Researcher: The target is a MoaD/ThiS family protein from Streptosporangiales: MTTFRVSGALLRFTDFQPRLRVADGTVQSAIDELVGRYPGMAEVLYDRNGRLRRTHRFALNGELLTGRFLHLEVGSDDQIDILLAVSGG

The starting antibody Fv is: VH: DVKLVESGGGLVKLGGSLKLSCAASGFTFSDHTMSWVRQTPEKRLELVAVIIGELGPTYYPDTVKGRFTISRDNAQNTLYLQMSSLKSEDTALYYCARIGGSFTPYFDYWGQGTTLTVSS VL: DVVMTQTPLSLPVSLGDQASISCRSSQSLVDDDGINLLHWYLQKPGQSPKLLIYKASNRFSGVPDRFSGSGSGTDFTLKISRVEAEDLGVYFCSQGLDVDVTFGGGTKLEIK

In silico complex, binder last:
Amino acid sequence: MTTFRVSGALLRFTDFQPRLRVADGTVQSAIDELVGRYPGMAEVLYDRNGRLRRTHRFALNGELLTGRFLHLEVGSDDQIDILLAVSGG
Amino acid sequence: DVKLVESGGGLVKLGGSLKLSCAASGFTFSDHTMSWVRQTPEKRLELVAVIIGELGPTYYPDTVKGRFTISRDNAQNTLYLQMSSLKSEDTALYYCARIGGSFTPYFDYWGQGTTLTVSS
Amino acid sequence: DVVMTQTPLSLPVSLGDQASISCRSSQSLVDDDGINLLHWYLQKPGQSPKLLIYKASNRFSGVPDRFSGSGSGTDFTLKISRVEAEDLGVYFCSQGLDVDVTFGGGTKLEIK
Repeated sequence: MTTFRVSGALLRFTDFQPRLRVADGTVQSAIDELVGRYPGMAEVLYDRNGRLRRTHRFALNGELLTGRFLHLEVGSDDQIDILLAVSGG
Repeated sequence: DVKLVESGGGLVKLGGSLKLSCAASGFTFSDHTMSWVRQTPEKRLELVAVIIGELGPTYYPDTVKGRFTISRDNAQNTLYLQMSSLKSEDTALYYCARIGGSFTPYFDYWGQGTTLTVSS
Repeated sequence: DVVMTQTPLSLPVSLGDQASISCRSSQSLVDDDGINLLHWYLQKPGQSPKLLIYKASNRFSGVPDRFSGSGSGTDFTLKISRVEAEDLGVYFCSQGLDVDVTFGGGTKLEIK
């Protein structure tokens, strides 16, 4: 099981559960399971074209993900964080 | 006025360690993503590290990952870079830089830099 | 990694000339909202880099209007309508698609 962490304003979409266990797989499969469990998260994470919004970032084990990361494999010791974008002012 | 002042540079032998500091003022430090950028002797600019909050998350390019650690103390308005296992290619002028965009980074304010020289 | 390529490497000019500097990226820098995540910096002799243009065409605070940025996707241009002595130095572009910022190699603007 992979750990998915949610914090701040996003907690309202997961019934205030900050840590969620999902099946091992890829970053994409972890997101799909999260959205399947909490459908309200889809409108927050995806734009009207079905693409991930740039207003959120993902981290894997404390490292910010960049480029094409959805295919990255995740296992039972891994943690994925969803982060709200931090503005520079 | 936004002000960033780096310190801690010097001459270090191959394989050595050094910690850089950056004192920030003129803005709410805790509200901003911070970074280190270096300029090589060939004048190329390279991102070294990014930190969002006191507990991360962070980003490092492969060239420094595992050897460098960025950290910050929001109560003291200070950014740090701990460097270890230093190589000759780490010789550079190191800048503290503030990120101005919402995760789509551009560097809106830079310090004056502090020099690291790695010698054999 | 996104590779940023600047041309020319050196641009000799006379004061009062128009100058044009090119930056190309190995992949598109446009986001889903049509914003080009391409930025320009000027490093004057003996100084640190300073932000000049952000998001392809927006002048940063205090930047004179003789500087303009344009372009989209993979091809970007910085123009100086009338070069002044304080414009001399090295110009860098960068991409900011993600936090893994990469810079161009620089273009030195210098007097003929």

Where do they meet?

Modeller: The Fv covers a strand surface around Leu83, loops bearing Leu64 and Thr66, a basic patch of Arg51, Arg54 and Arg57, and the tail around Val86. H: and L: mark the antibody's heavy and light chains, each numbered sequentially; unprefixed residues are the target's. All structures and binding changes here are computed predictions, not observations.

Researcher: Each round builds on the baseline, the best design so far. How does the mutation H:L55F affect the bound state?

Modeller: Its predicted stability is about the same, so the baseline stays. Neither leucine nor phenylalanine at this CDR-H2 position keeps a steady hold on the target.

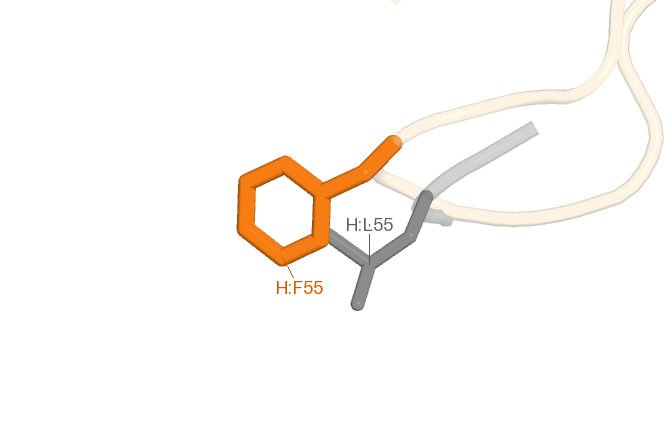
H:L55F, with no target residue near enough to draw; close-ups show old side chains in gray, new ones in orange and target residues in blue. Only one of the repeated predictions is pictured each time, with dashes for its possible hydrogen bonds; the text counts only contacts that most of the models share.

Researcher: Do L:D32E and L:V99I leave binding unchanged?

Modeller: Yes, essentially, in the prediction; neither is kept. In CDR-L1, L:Asp32 pairs with Arg51 but sits near the like-charged Asp47. The longer glutamate instead reaches Arg53 and forms a salt bridge with Arg54. In CDR-L3, L:Ile99 adds Thr66 to valine's Leu64 contact, while H:Ile52 loses Val86. These exchanges may cancel.

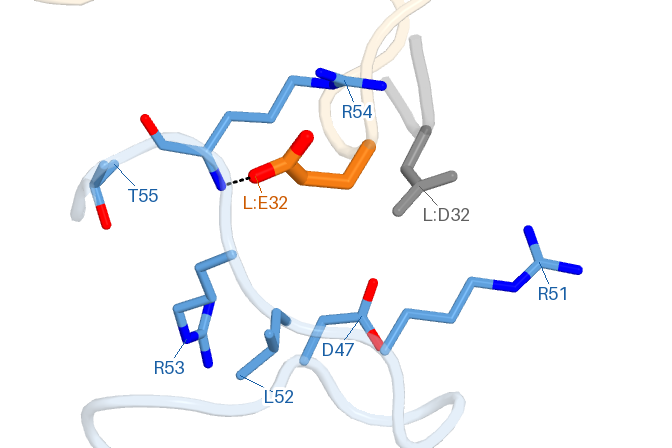
L:D32E among Asp47, Arg51, Arg53 and Arg54.

Researcher: Does binding rise after H:H32Y and L:D98I?

Modeller: No, predicted binding falls sharply, and the complex cannot be placed reliably. H:His32 in CDR-H1 hydrogen-bonds to the Gly88 backbone; L:Asp98 pairs with Arg57 and hydrogen-bonds to the Gly67 backbone. Isoleucine's side chain can do neither job, though the bulkier tyrosine could also be responsible.

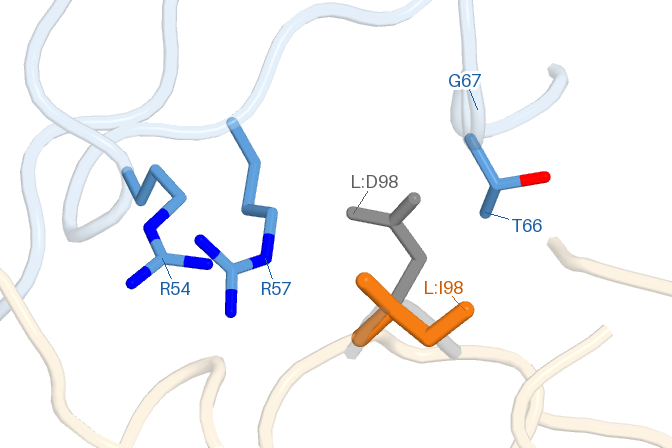
L:D98I with Arg54, Arg57, Thr66 and Gly67.

Researcher: True or false: H:I52W with L:L97W would outperform the baseline.

Modeller: False, it is expected to underperform, with no dependable pose. H:Ile52 rests against Leu64 and Val86, and the L:Leu97 backbone hydrogen-bonds to Arg54. Tryptophan may be too large at either position.

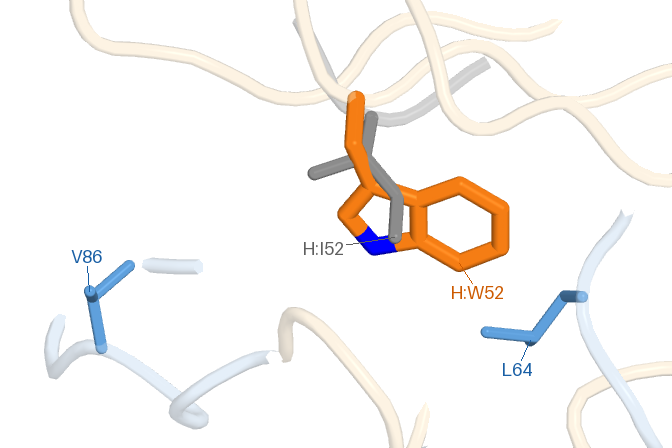
H:I52W beside Leu64 and Val86.

Researcher: What do L:L97R and L:D98P do to the bound state?

Modeller: They are predicted to destabilise it greatly, leaving its geometry uncertain. Arginine brings positive charge towards Arg54, while proline removes the acid facing Arg57 and constrains CDR-L3. Either could hurt.

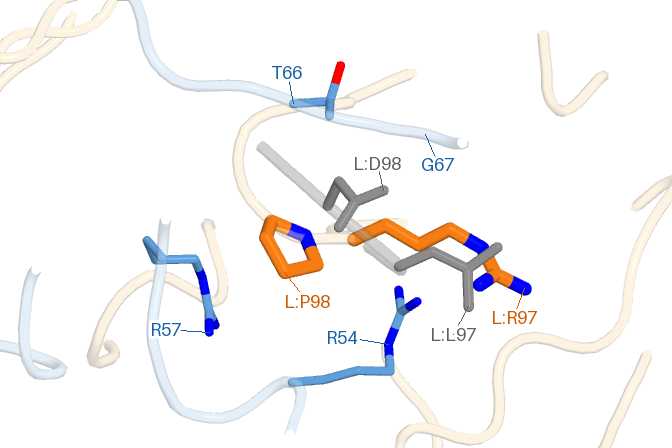
L:L97R and L:D98P near Arg54, Arg57, Thr66 and Gly67.

Researcher: Is binding unchanged by H:F103L and L:D32E?

Modeller: No, predicted binding goes up, and this becomes the baseline. In CDR-H3, leucine keeps phenylalanine's Ala85 contact and backbone hydrogen bond to Arg57, but no longer leans on that arginine. L:Glu32 again leaves Asp47 and Arg51 for Arg53 and Arg54. Escaping a like charge may help, but that mutation also featured in a tie, so neither earns sole credit.

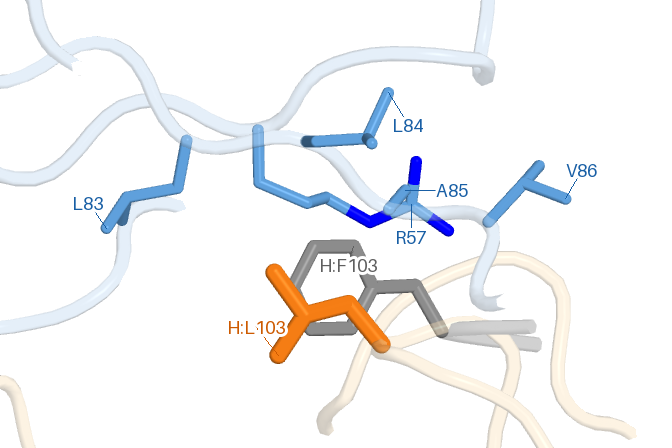
H:F103L with Arg57, Leu83, Ala85 and Val86.

Researcher: Does binding rise with L:G96A and L:D100E?

Modeller: No, the prediction stays roughly flat, and neither is kept. L:96 has no lasting target contact as glycine or alanine. L:Asp100 sits against Thr66, which glutamate only grazes.

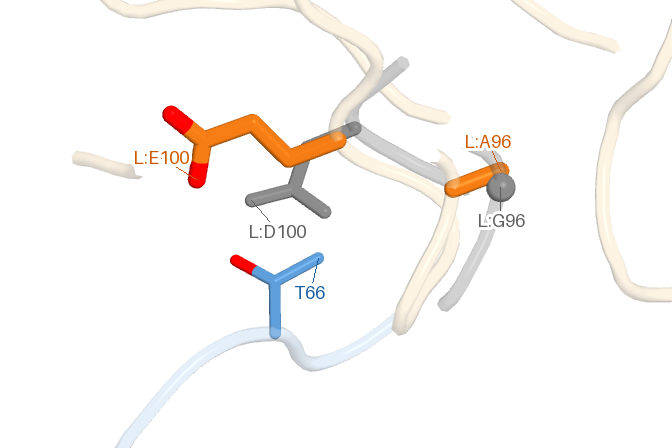
L:G96A and L:D100E, with Thr66.

Researcher: True or false: H:S102E with L:V99K would beat the baseline.

Modeller: False, it is predicted to do far worse, with no trustworthy pose. H:Ser102 nestles along Ala85, Val86 and Ser87, making backbone hydrogen bonds, and L:Val99 touches Leu64. Both become long and charged, which plausibly suits these largely nonpolar contacts poorly.

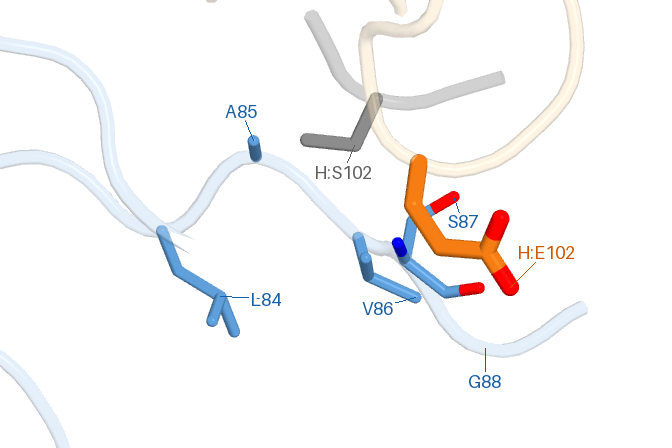
H:S102E laid onto the earlier pose, alongside Ala85, Val86 and Ser87.

Researcher: How does the bound state respond to H:S102R and H:L103I?

Modeller: Its computed stability hardly moves, so the baseline stands. H:Arg102 retains only the backbone bond with Val86. H:Ile103 trades Ala85 for Arg54 and Thr55, keeping its bond to Arg57. Backbone bonds can survive a side-chain swap, which may explain the tolerance.

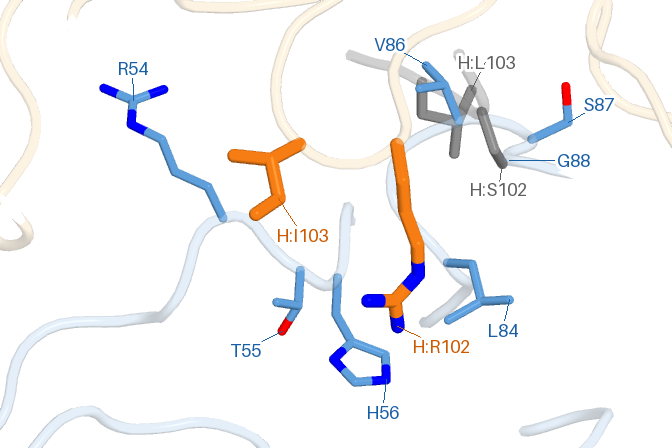
H:S102R and H:L103I near Arg54, Thr55, Val86 and Ser87.

Researcher: Does H:I52D leave binding as it is?

Modeller: No, modelled binding increases, and the mutation is carried forward. This CDR-H2 residue switches from Leu64 to Leu83, while H:Ser102 loses Ala85 and L:Glu32 stops resting on Arg54. The gain belongs to this mutation, but an acid beside a leucine does not explain it. Perhaps the loop settles differently.

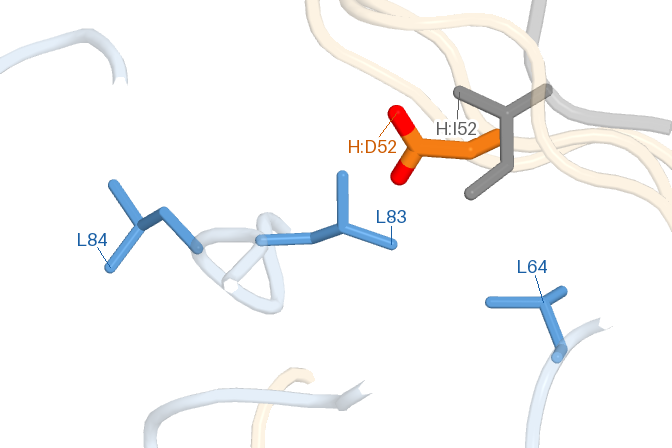
H:I52D with Leu64, Leu83 and Leu84.

Researcher: Do H:L55F and L:V99G raise binding?

Modeller: No, predicted binding drops steeply, and no convincing pose emerges. In this baseline H:Leu55 lies against Arg5, Ser7, Asp81 and Leu83, and L:Val99 against Arg57 and Leu64. Glycine removes the latter side chain and may loosen CDR-L3, though the two mutations are not separated here.

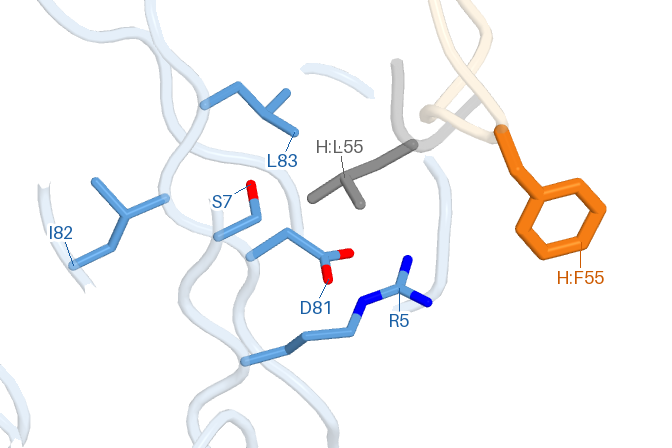
H:L55F laid onto the earlier pose, with Arg5, Ser7, Asp81 and Leu83.

Researcher: True or false: L:L97I with L:D98N would outperform the baseline.

Modeller: False, it is expected to fall short. L:Ile97 only brushes Arg54, losing the backbone bond. L:Asn98 keeps Thr66 but hydrogen-bonds to the backbone of Leu65 instead of Gly67. Heavy-chain contacts with Val86 and Gly88 also go. Losing negative charge near the arginines may contribute.

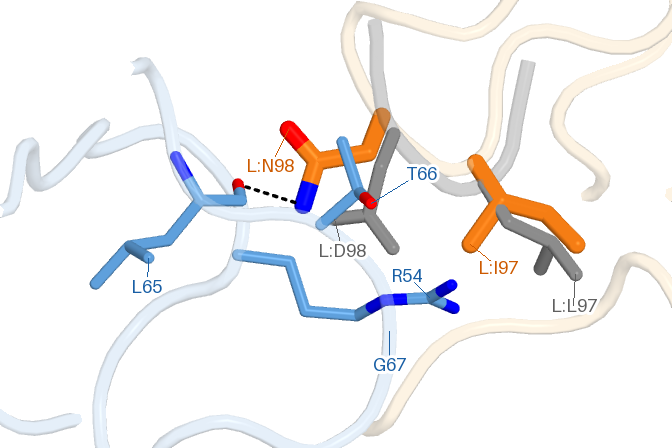
L:L97I and L:D98N with Arg54, Leu65, Thr66 and Gly67.

Researcher: How would you characterise the effect of L:D100E on the bound state?

Modeller: It is strongly destabilised in the prediction. The longer acid again scarcely meets Thr66, and H:Ser102 stops resting on Val86. These small changes do not explain so large a loss. The mutation was tolerated alongside L:G96A on an earlier baseline, so context seems to matter.

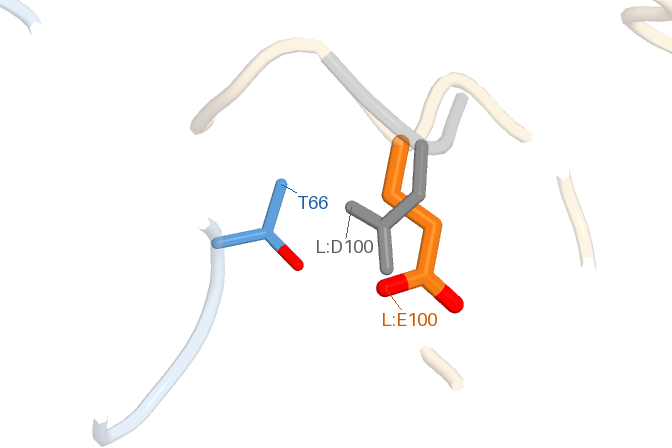
L:D100E beside Thr66.

Researcher: Do H:L55F and H:P57A leave binding unchanged?

Modeller: No, predicted binding climbs greatly, giving a new baseline. H:Phe55 adds Val6 to leucine's contacts. H:Ala57 keeps Gly62 and Leu64 but gives up proline's Ala59 and Leu83. Nearby, H:Glu54 now meets Ser7 and hydrogen-bonds to the Gly8 backbone. Removing proline may let CDR-H2 seat the flat ring against the strands, but neither mutation is isolated on this background.

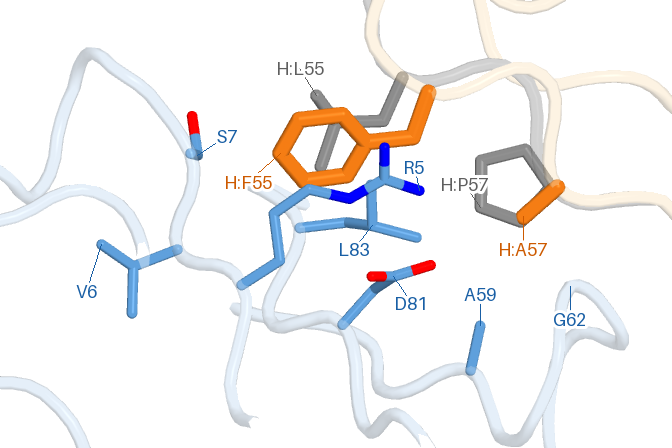
H:L55F and H:P57A with Arg5, Val6, Ser7, Gly62 and Leu83.

Researcher: Does binding rise after L:L37A and L:D98T?

Modeller: No, it is predicted to fall, so both are dropped. L:Ala37 loses leucine's faint touch on Arg54. L:Thr98 keeps Thr66 but forfeits aspartate's salt bridges to Arg54 and Arg57 and its bond to Gly67. A new backbone bond from H:Ser102 to Arg57 apparently cannot compensate.

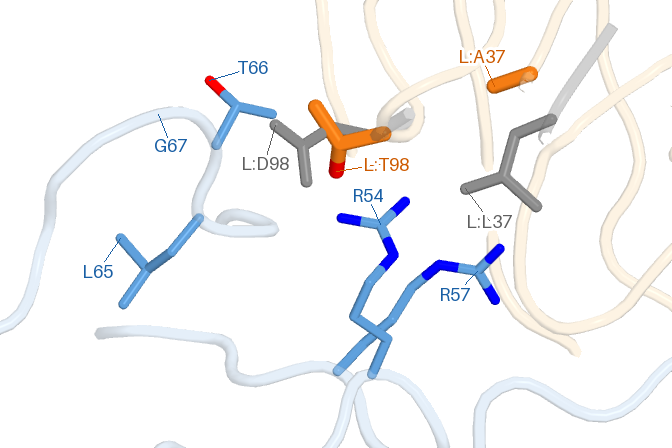
L:L37A and L:D98T with Arg54, Arg57, Thr66 and Gly67.

Researcher: True or false: H:G101N with H:L103F would beat the baseline.

Modeller: True, it is predicted to bind better, and both are kept. H:Gly101 only skims the tail, whereas asparagine rests on Val86 and its amide can hydrogen-bond to the Ser87 backbone. H:Leu103 has just glancing contacts by now; the restored phenylalanine lies against Arg54. Either may supply the gain.

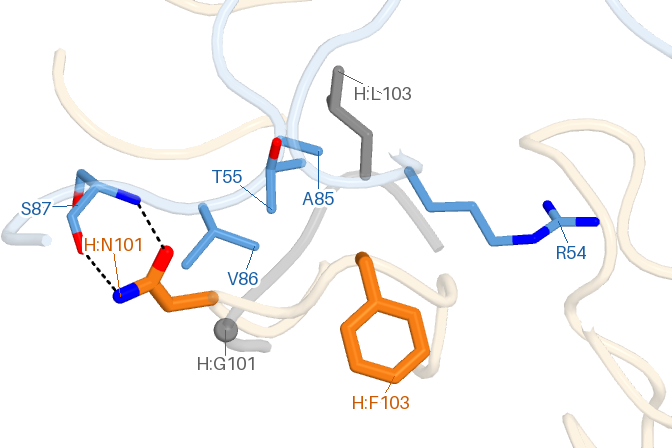
H:G101N and H:L103F, the old binder laid onto the new pose, with Arg54, Val86 and Ser87.

Researcher: Which design is best overall?

Modeller: That one, with a confidently modelled interface and far better predicted binding than the start. It carries H:I52D, H:L55F, H:P57A, H:G101N and L:D32E: VH: DVKLVESGGGLVKLGGSLKLSCAASGFTFSDHTMSWVRQTPEKRLELVAVIDGEFGATYYPDTVKGRFTISRDNAQNTLYLQMSSLKSEDTALYYCARIGNSFTPYFDYWGQGTTLTVSS VL: DVVMTQTPLSLPVSLGDQASISCRSSQSLVDEDGINLLHWYLQKPGQSPKLLIYKASNRFSGVPDRFSGSGSGTDFTLKISRVEAEDLGVYFCSQGLDVDVTFGGGTKLEIK

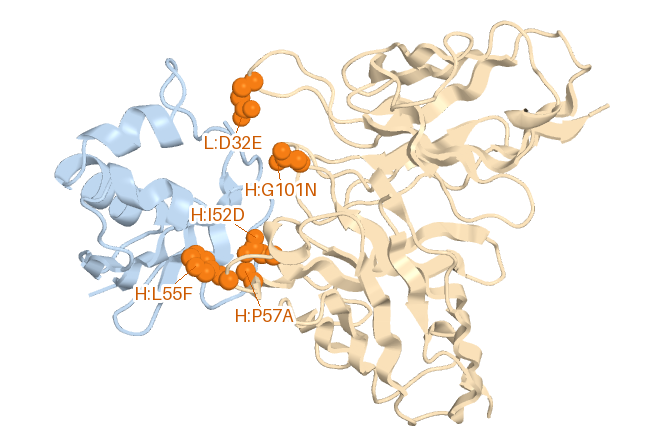
The final complex, with the target pale blue, the binder pale orange and side chains changed from the start as orange spheres.

Researcher: What does this target want from a binder?

Modeller: The predictions favour CDR-H2 spread across the strands: aspartate at H:52 beside Leu83, glutamate at H:54 reaching Ser7 and Gly8, and phenylalanine at H:55 paired with alanine at H:57. From the start, H:Thr58 bonds backbone to backbone with Gly62 and Leu64, H:Tyr59 covers Leu64 and Thr66, and H:Lys65 pairs with Glu63. In CDR-H3, they favour an amide at H:101 for the tail together with an aromatic at H:103 against Arg54.

On the light chain, they favour acids near the arginines at L:32 and L:98, a branched hydrophobe at L:99 against Leu64, and the short aspartate at L:100 against Thr66. They discourage replacing L:Leu97 or L:Asp98, and putting lysine or glycine at L:99 or tryptophan at H:52, although all those warnings come from paired mutations.